Side-chain replacements in a minibinder against a STAS-like domain protein

The target was a STAS-like domain-containing protein from Bacillaceae.

Target sequence: MNINVFDIIGRSALSMSKGNDLYEVIIRHIKKGEKITLNFENVEMFASLFFNTSIGRLLKDYKPEELSEKVRFENLTPVGKDLLRRSIRNSAEYFSNESVRTAIDKVVPEIEGKDR

Starting binder sequence: MSREEAKARVREILDERLSGLYILLIALADMYAEAVKEGGSPYILYRIRRALREVRERMKYLEEGLERLYEL

This is the structural model for those sequences.
């Protein structure tokens, strides 16, 4: 299944909202058992937040090996490739690293404690 | 520092900050879901929802900053 990312989000892949739009398309196809190719032709601007939301979010439910079998990427700029790799690495660490989750859980309740 | 080096540094700062806020957002969302499941008080649920809203608003502000930076 070939998906033209530009048609979904335009030339700017900078926001959580656009990342969510792409995620919903991806997860719809993956849940049908389909393998997909994401074509990033004409997508020119990238931020880690976009990839965290669209791709890194999948690592909650799929190991990186499973994800690489289900989703392929084409025509990313060098910046896009770097940010995608960063997003996958950080997301895989987040979802599998108990100490990172524990640190975040401690900070968030402490913020609420100041209000209690 | 050249103009392009300065822009790249600011872009990296915004990018890292947005990534950090995303992690906080998902942690707060998980915390909210757990509080609902455990029958948390309306006060606690309200405080978590408020925190979620504030984090998302900050993210939108920084997203807009990143877009403006690309236009320079």
């Amino acid at each position: 299944m070939n998906i033209n990312v530009f048609d979904i989000i335009g030339r700017s892949a900078l926001s959580m909202s656009k990342g969510n739009d792409l995620y919903e398309v991806i997860i719809r196809h993956i849940k049908k058992g389909e393998k997909i190719t994401l074509n990033f032709e004409n997508v020119e601007m990238f931020a880690s937040l976009f990839f965290n939301t669209s791709i890194g979010r999948l690592l909650k439910d799929y190991k990186p090996e499973e994800l690489s079998e289900k989703v392929r990427f084409e025509n990313l700029t060098p910046v896009g490739k770097d940010l995608l790799r960063r997003s996958i690495r950080n997301s895989a660490e987040y979802f599998s690293n108990e100490s990172v989750r524990t640190a975040i859980d401690k900070v968030v309740p402490e913020i609420e404690g100041k209000d209690r | 520092m050249s103009r392009e080096e300065a822009k790249a540094r600011v872009r990296e700062i915004l990018d890292e900050r947005l990534s950090g806020l995303y992690i906080l957002l998902i942690a707060l969302a998980d915390m909210y879901a757990e509080a609902v499941k455990e029958g948390g008080s309306p006060y606690i649920l309200y405080r978590i929802r408020r925190a979620l809203r504030e984090v998302r608003e900050r993210m939108k502000y920084l997203e807009e900053g990143l877009e403006r930076l690309y236009e320079l």

All structures and binding effects described here were predicted by computation, not measured.

1. Y70K replaced a tyrosine in the binder's second helix that lay against target L14 and M45 and hydrogen-bonded to the backbone of target F46. For binding the target, this presumably made the binder far inferior to the parent sequence, which was the starting design. The variant could not be placed reliably. A flexible, charged lysine is probably a poor substitute for a ring that covers nonpolar side chains while making a hydrogen bond.

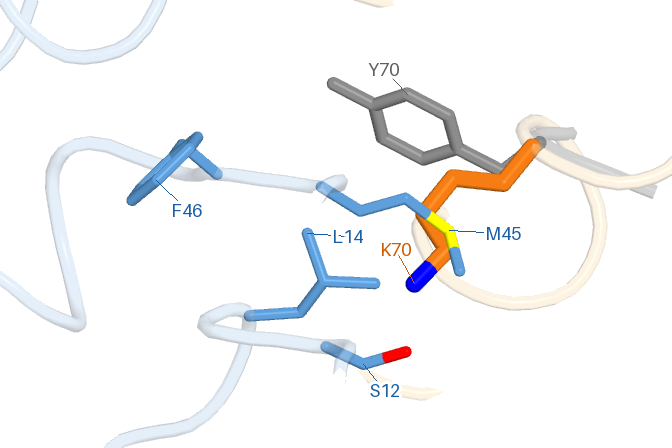
Y70K near target L14, M45 and F46, with the old side chain gray, the new one orange and target residues blue. Only one of the repeated predictions is pictured each time, with dashes for its possible hydrogen bonds; a bond that most other predictions lack is treated as absent in the text.

2. D15E/A27G changed the first helix. Binder D15 touched target S48, hydrogen-bonded to its side chain and backbone, and formed a salt bridge with target R86, while binder A27 had no steady contact. The variant was predicted to perform worse than the parent sequence. E15 kept the hydrogen bonds and touched target A47 and L83, but the salt bridge was gone, and G27 made no steady contact. The longer acid may have fitted less well, or glycine may have weakened the helix.

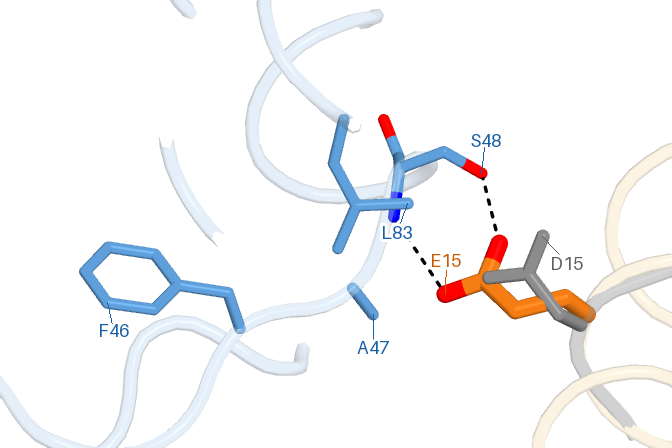
D15E with target F46, A47, S48 and L83.

3. D15V replaced only the aspartate that engaged target S48 and R86. Modeling suggested much looser binding than with the parent sequence, and gave no dependable arrangement of the complex. Valine's side chain can neither accept hydrogen bonds nor pair with arginine, which probably explains the loss.

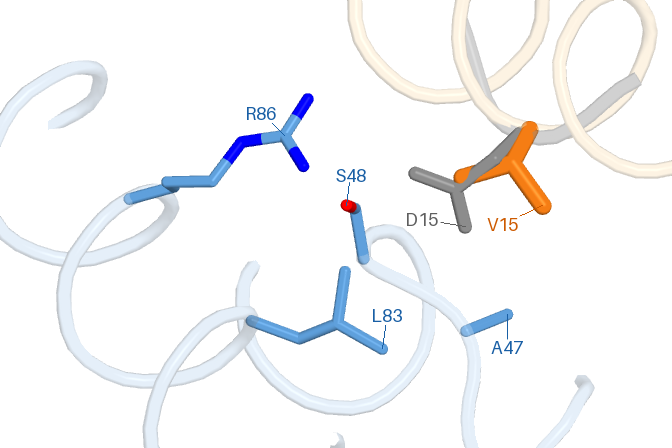
D15V with target A47, S48, L83 and R86.

4. Y22H/E63L changed both helices. Binder Y22 rested against target M16, L49 and N52, and binder E63 touched target S15 and L49 and hydrogen-bonded to the M16 backbone. The variant was predicted to bind far less strongly than the parent sequence. The binder shifted, with H22 keeping target M16 and L49 but losing N52, and L63 touching target L14 and S15 without the hydrogen bond. Binder R11 reached target V79, while binder R56 left target M16. The smaller ring may have filled its site poorly, though either replacement could have contributed.

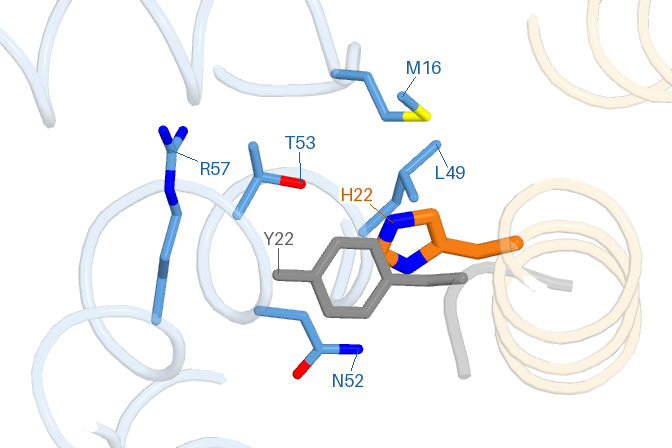
Y22H with target M16, L49, N52, T53 and R57.

5. L18F replaced a first-helix leucine that sat against target L49. In silico, it lowered affinity sharply relative to the parent sequence, and the binder's placement became uncertain. Both side chains are hydrophobic, so shape is the likelier explanation: a rigid ring may not fit where the leucine did.

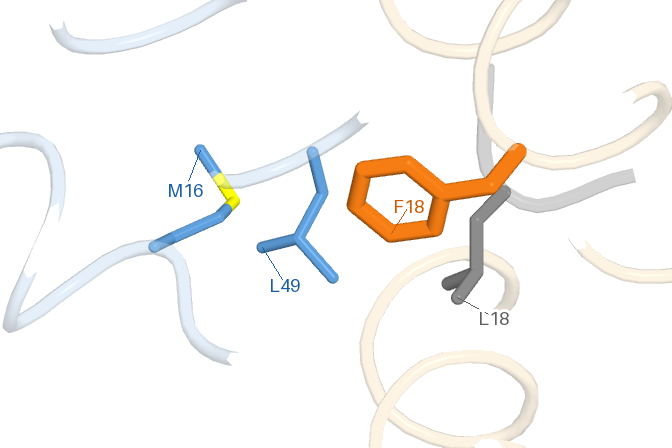
L18F with target M16 and L49.

6. R47N/L66D changed the second helix, where binder R47 had no steady contact and binder L66 lay against target L14. The pair presumably left the binder far inferior to the parent sequence at binding the target. No trustworthy complex emerged. Burying an acid against a leucine is costly, which makes L66D the likelier cause, although it was not tried alone.

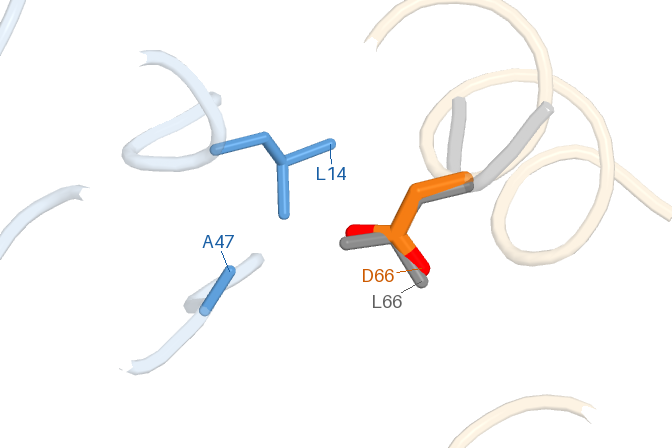
L66D with target L14 and A47.

7. R56Y/M59V replaced two second-helix residues, R56 touching target M16 and M59 touching target L49. Against the target, the modeled variant performed worse than the parent sequence. Y56 still met target M16, and V59 now touched M16 instead of L49. Valine is shorter than methionine and less favorable in a helix, so it may have left L49 less well covered, but the tyrosine's share is unknown.

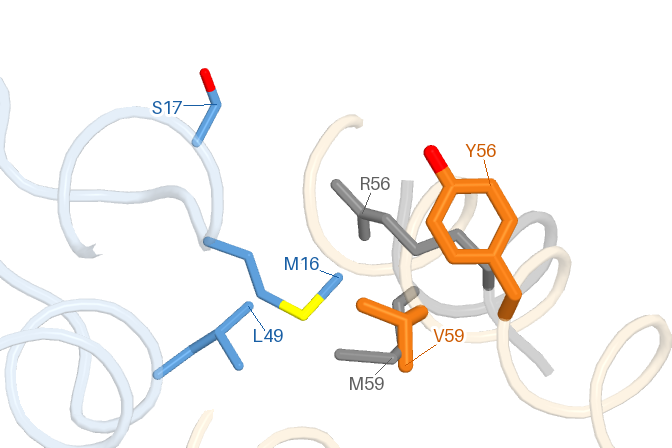
R56Y/M59V with target M16, S17 and L49.

8. L66R replaced the binder leucine beside target L14, this time as a single change. The prediction was for greatly loosened binding compared with the parent sequence, with no well-defined binding position. Together with design 6, this suggests that the site tolerates neither charge, as expected of a hydrophobic contact.

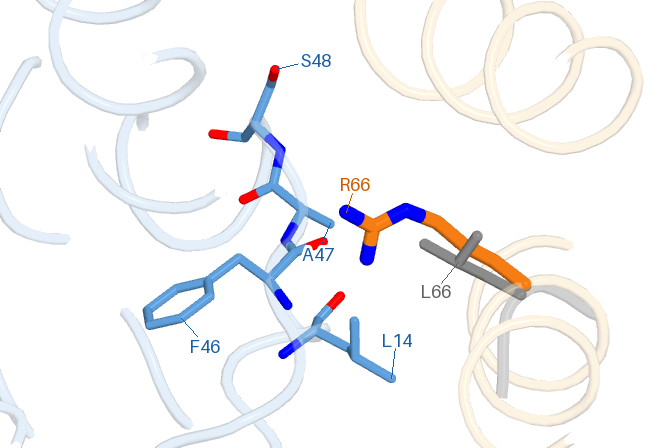
L66R with target L14, F46, A47 and S48.

9. L18M/Y22H changed neighboring turns of the first helix, where L18 touched target L49 and Y22 touched target M16, L49 and N52. The variant was computed to bind less strongly than the parent sequence. In a shifted complex, M18 only grazed target L14, A47 and L49, and H22 kept just L49. Binder E63 gained target L14 but lost its hydrogen bond to M16, binder I26 left target Y94, and binder R56 left target M16. Both designs containing H22 lost ground, hinting that tyrosine fits better, though neither isolated it.

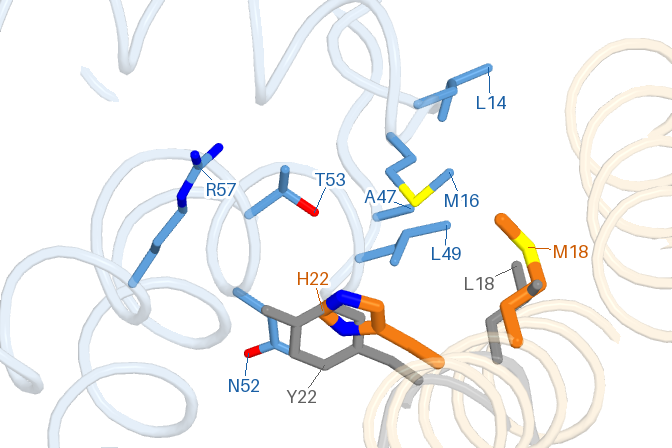
L18M/Y22H with target L14, M16, L49 and N52.

10. D15K/E63K reversed two binder charges. D15 had engaged target S48 and R86, and E63 had contacted target S15, L49 and the M16 backbone. In silico, affinity fell far below that of the parent sequence, and the complex could not be modeled with confidence. K15 would probably repel target R86, and neither lysine side chain could accept the former hydrogen bonds. Their separate effects remain unknown.

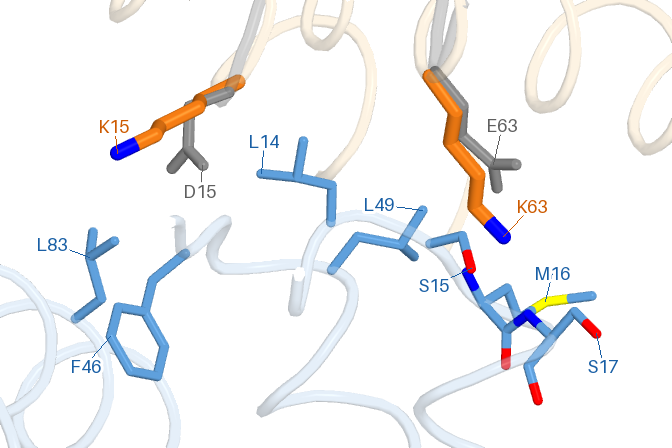
D15K/E63K with target S15, M16, F46, L49 and L83.

11. E63Y replaced only the binder glutamate that met target S15, L49 and the M16 backbone. In terms of binding the target, it presumably left the binder on par with the parent sequence, and it was not kept. The binder moved, and Y63 lay against target L14 and S15. Binder L25 and R56 lost target M16, and binder M59 lost target L49. These contacts do not explain the even outcome, but the glutamate's hydrogen bond appears dispensable.

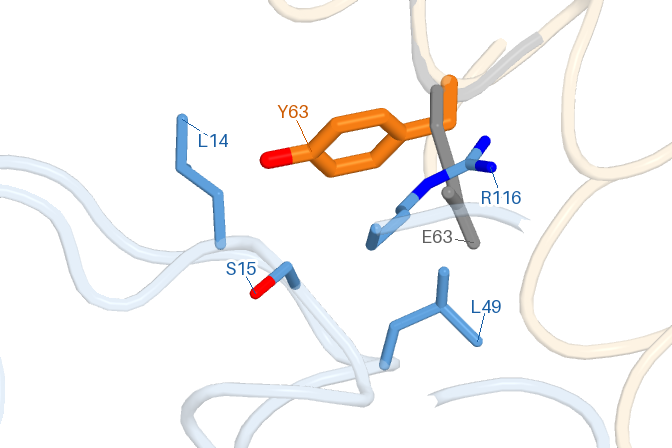
E63Y with target L14, S15, L49 and R116.

12. L18F/L66Y put aromatic rings in place of the binder leucines touching target L49 and L14, respectively. The variant was predicted to perform far worse than the parent sequence and had no reliable placement. L18F alone had done as badly, so this design says little about tyrosine at binder position 66.

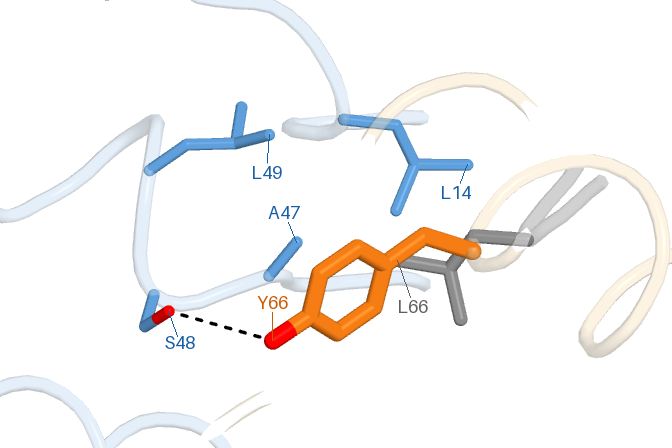
L66Y with target L14, A47, S48 and L49.

13. A27T replaced a first-helix alanine with no steady target contact. The modeled complex suggested tighter binding than with the parent sequence. T27 hydrogen-bonded to target Y94, and binder Y22 gained a hydrogen bond to the backbone of target N52. A small hydroxyl-bearing side chain probably helped by giving Y94 a polar partner that alanine could not supply. This variant became the parent sequence.

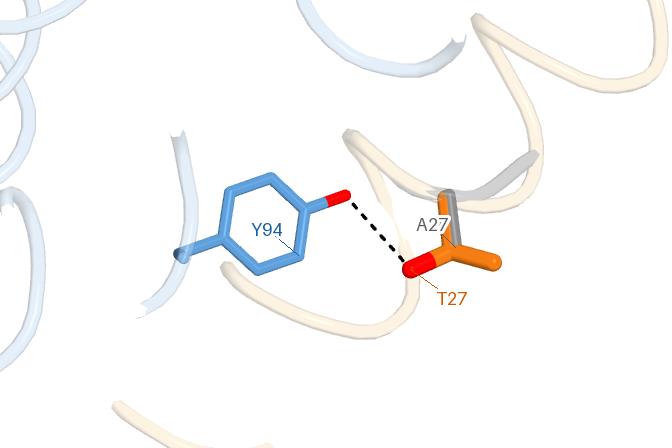
A27T with target Y94.

14. E71A replaced a glutamate near the binder's C-terminus that had no steady target contact. The variant was expected to bind about as strongly as the parent sequence, which now carried A27T. A71 made no steady contact either, so the position probably contributes little. The replacement was not kept.

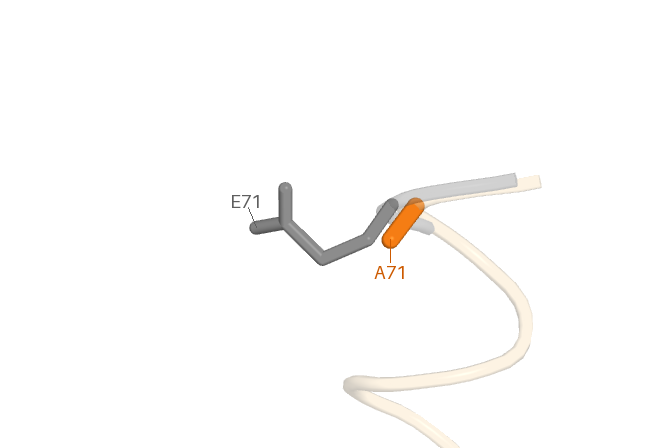
E71A, with no target residue close enough to draw.

15. E34Q/R47K changed one residue in each binder helix, neither in steady contact with the target. In silico, affinity was essentially unaltered from the parent sequence. Q34 and K47 also stayed out of the interface, which probably explains why these conservative replacements mattered so little. The parent sequence was retained.

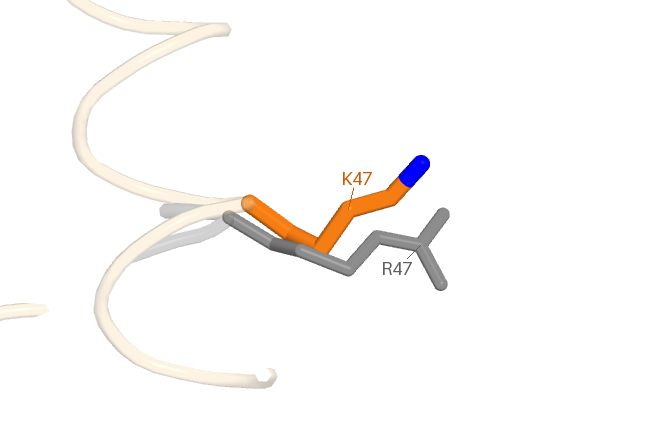
R47K, with no target residue close enough to draw.

16. I23F/R47K replaced a first-helix isoleucine that touched target Y94, along with the non-contacting binder R47. For binding the target, the pair presumably made the binder superior to the parent sequence. The binder shifted, and F23 lay against target N52, N90, S91 and Y94. Binder S19 gained a hydrogen bond to target N52, and the salt bridge from binder D15 to target R86, seen in the starting design, returned. K47 still had no steady contact. The broader ring probably filled space that isoleucine left open, although I23F was not tried alone. Both replacements were kept.

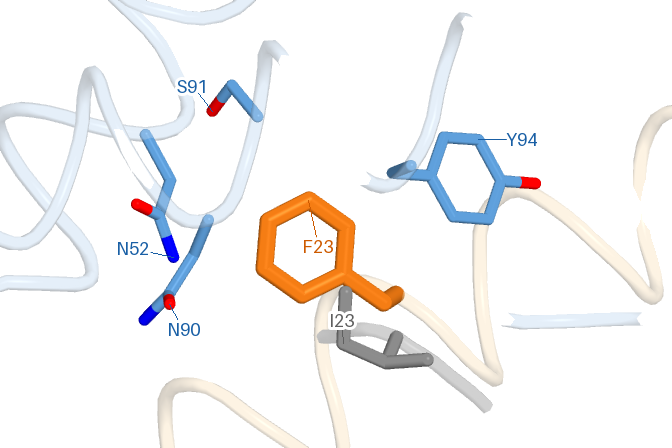
I23F with target N52, N90, S91 and Y94.

The best design overall was I23F/A27T/R47K, with a confidently modeled interface and far better predicted binding than the starting design.

Final binder sequence: MSREEAKARVREILDERLSGLYFLLITLADMYAEAVKEGGSPYILYKIRRALREVRERMKYLEEGLERLYEL

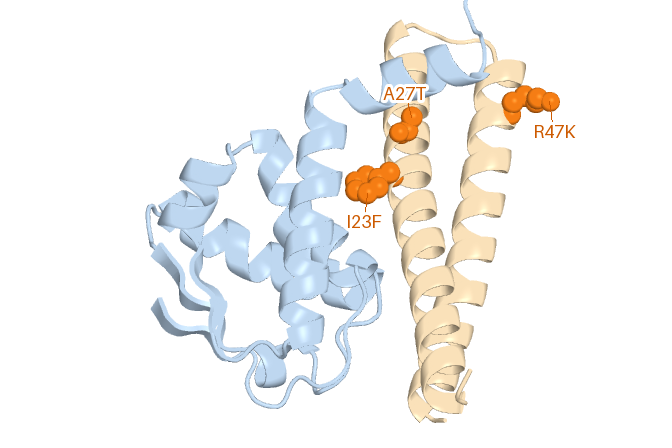
The final complex, with the target pale blue, the binder pale orange and the side chains that differ from the start as orange spheres.

The predictions favored a hydrophobic center held by a few polar contacts. Binder L18, Y22, L25 and M59 covered target M16 and L49, while binder L66 and Y70 covered target L14, with Y70 also meeting target M45 and the F46 backbone. Aspartate at binder position 15 suited target S48 and R86, and binder E12 also paired with R86, though it lay near the like charge of target D82. Around target N52 and Y94, the models preferred an aromatic ring at binder position 23 and a small hydrogen-bonding side chain at 27, supported by binder S19 and I26.

On the binder, the predictions argued against valine at 15, phenylalanine at 18, arginine at 66 and lysine at 70. Evidence against glutamate or lysine at 15, histidine at 22, valine at 59 and aspartate at 66 came only from paired replacements. Position 63 tolerated tyrosine, and the replacements tried at 34, 47 and 71 offered no clear benefit of their own.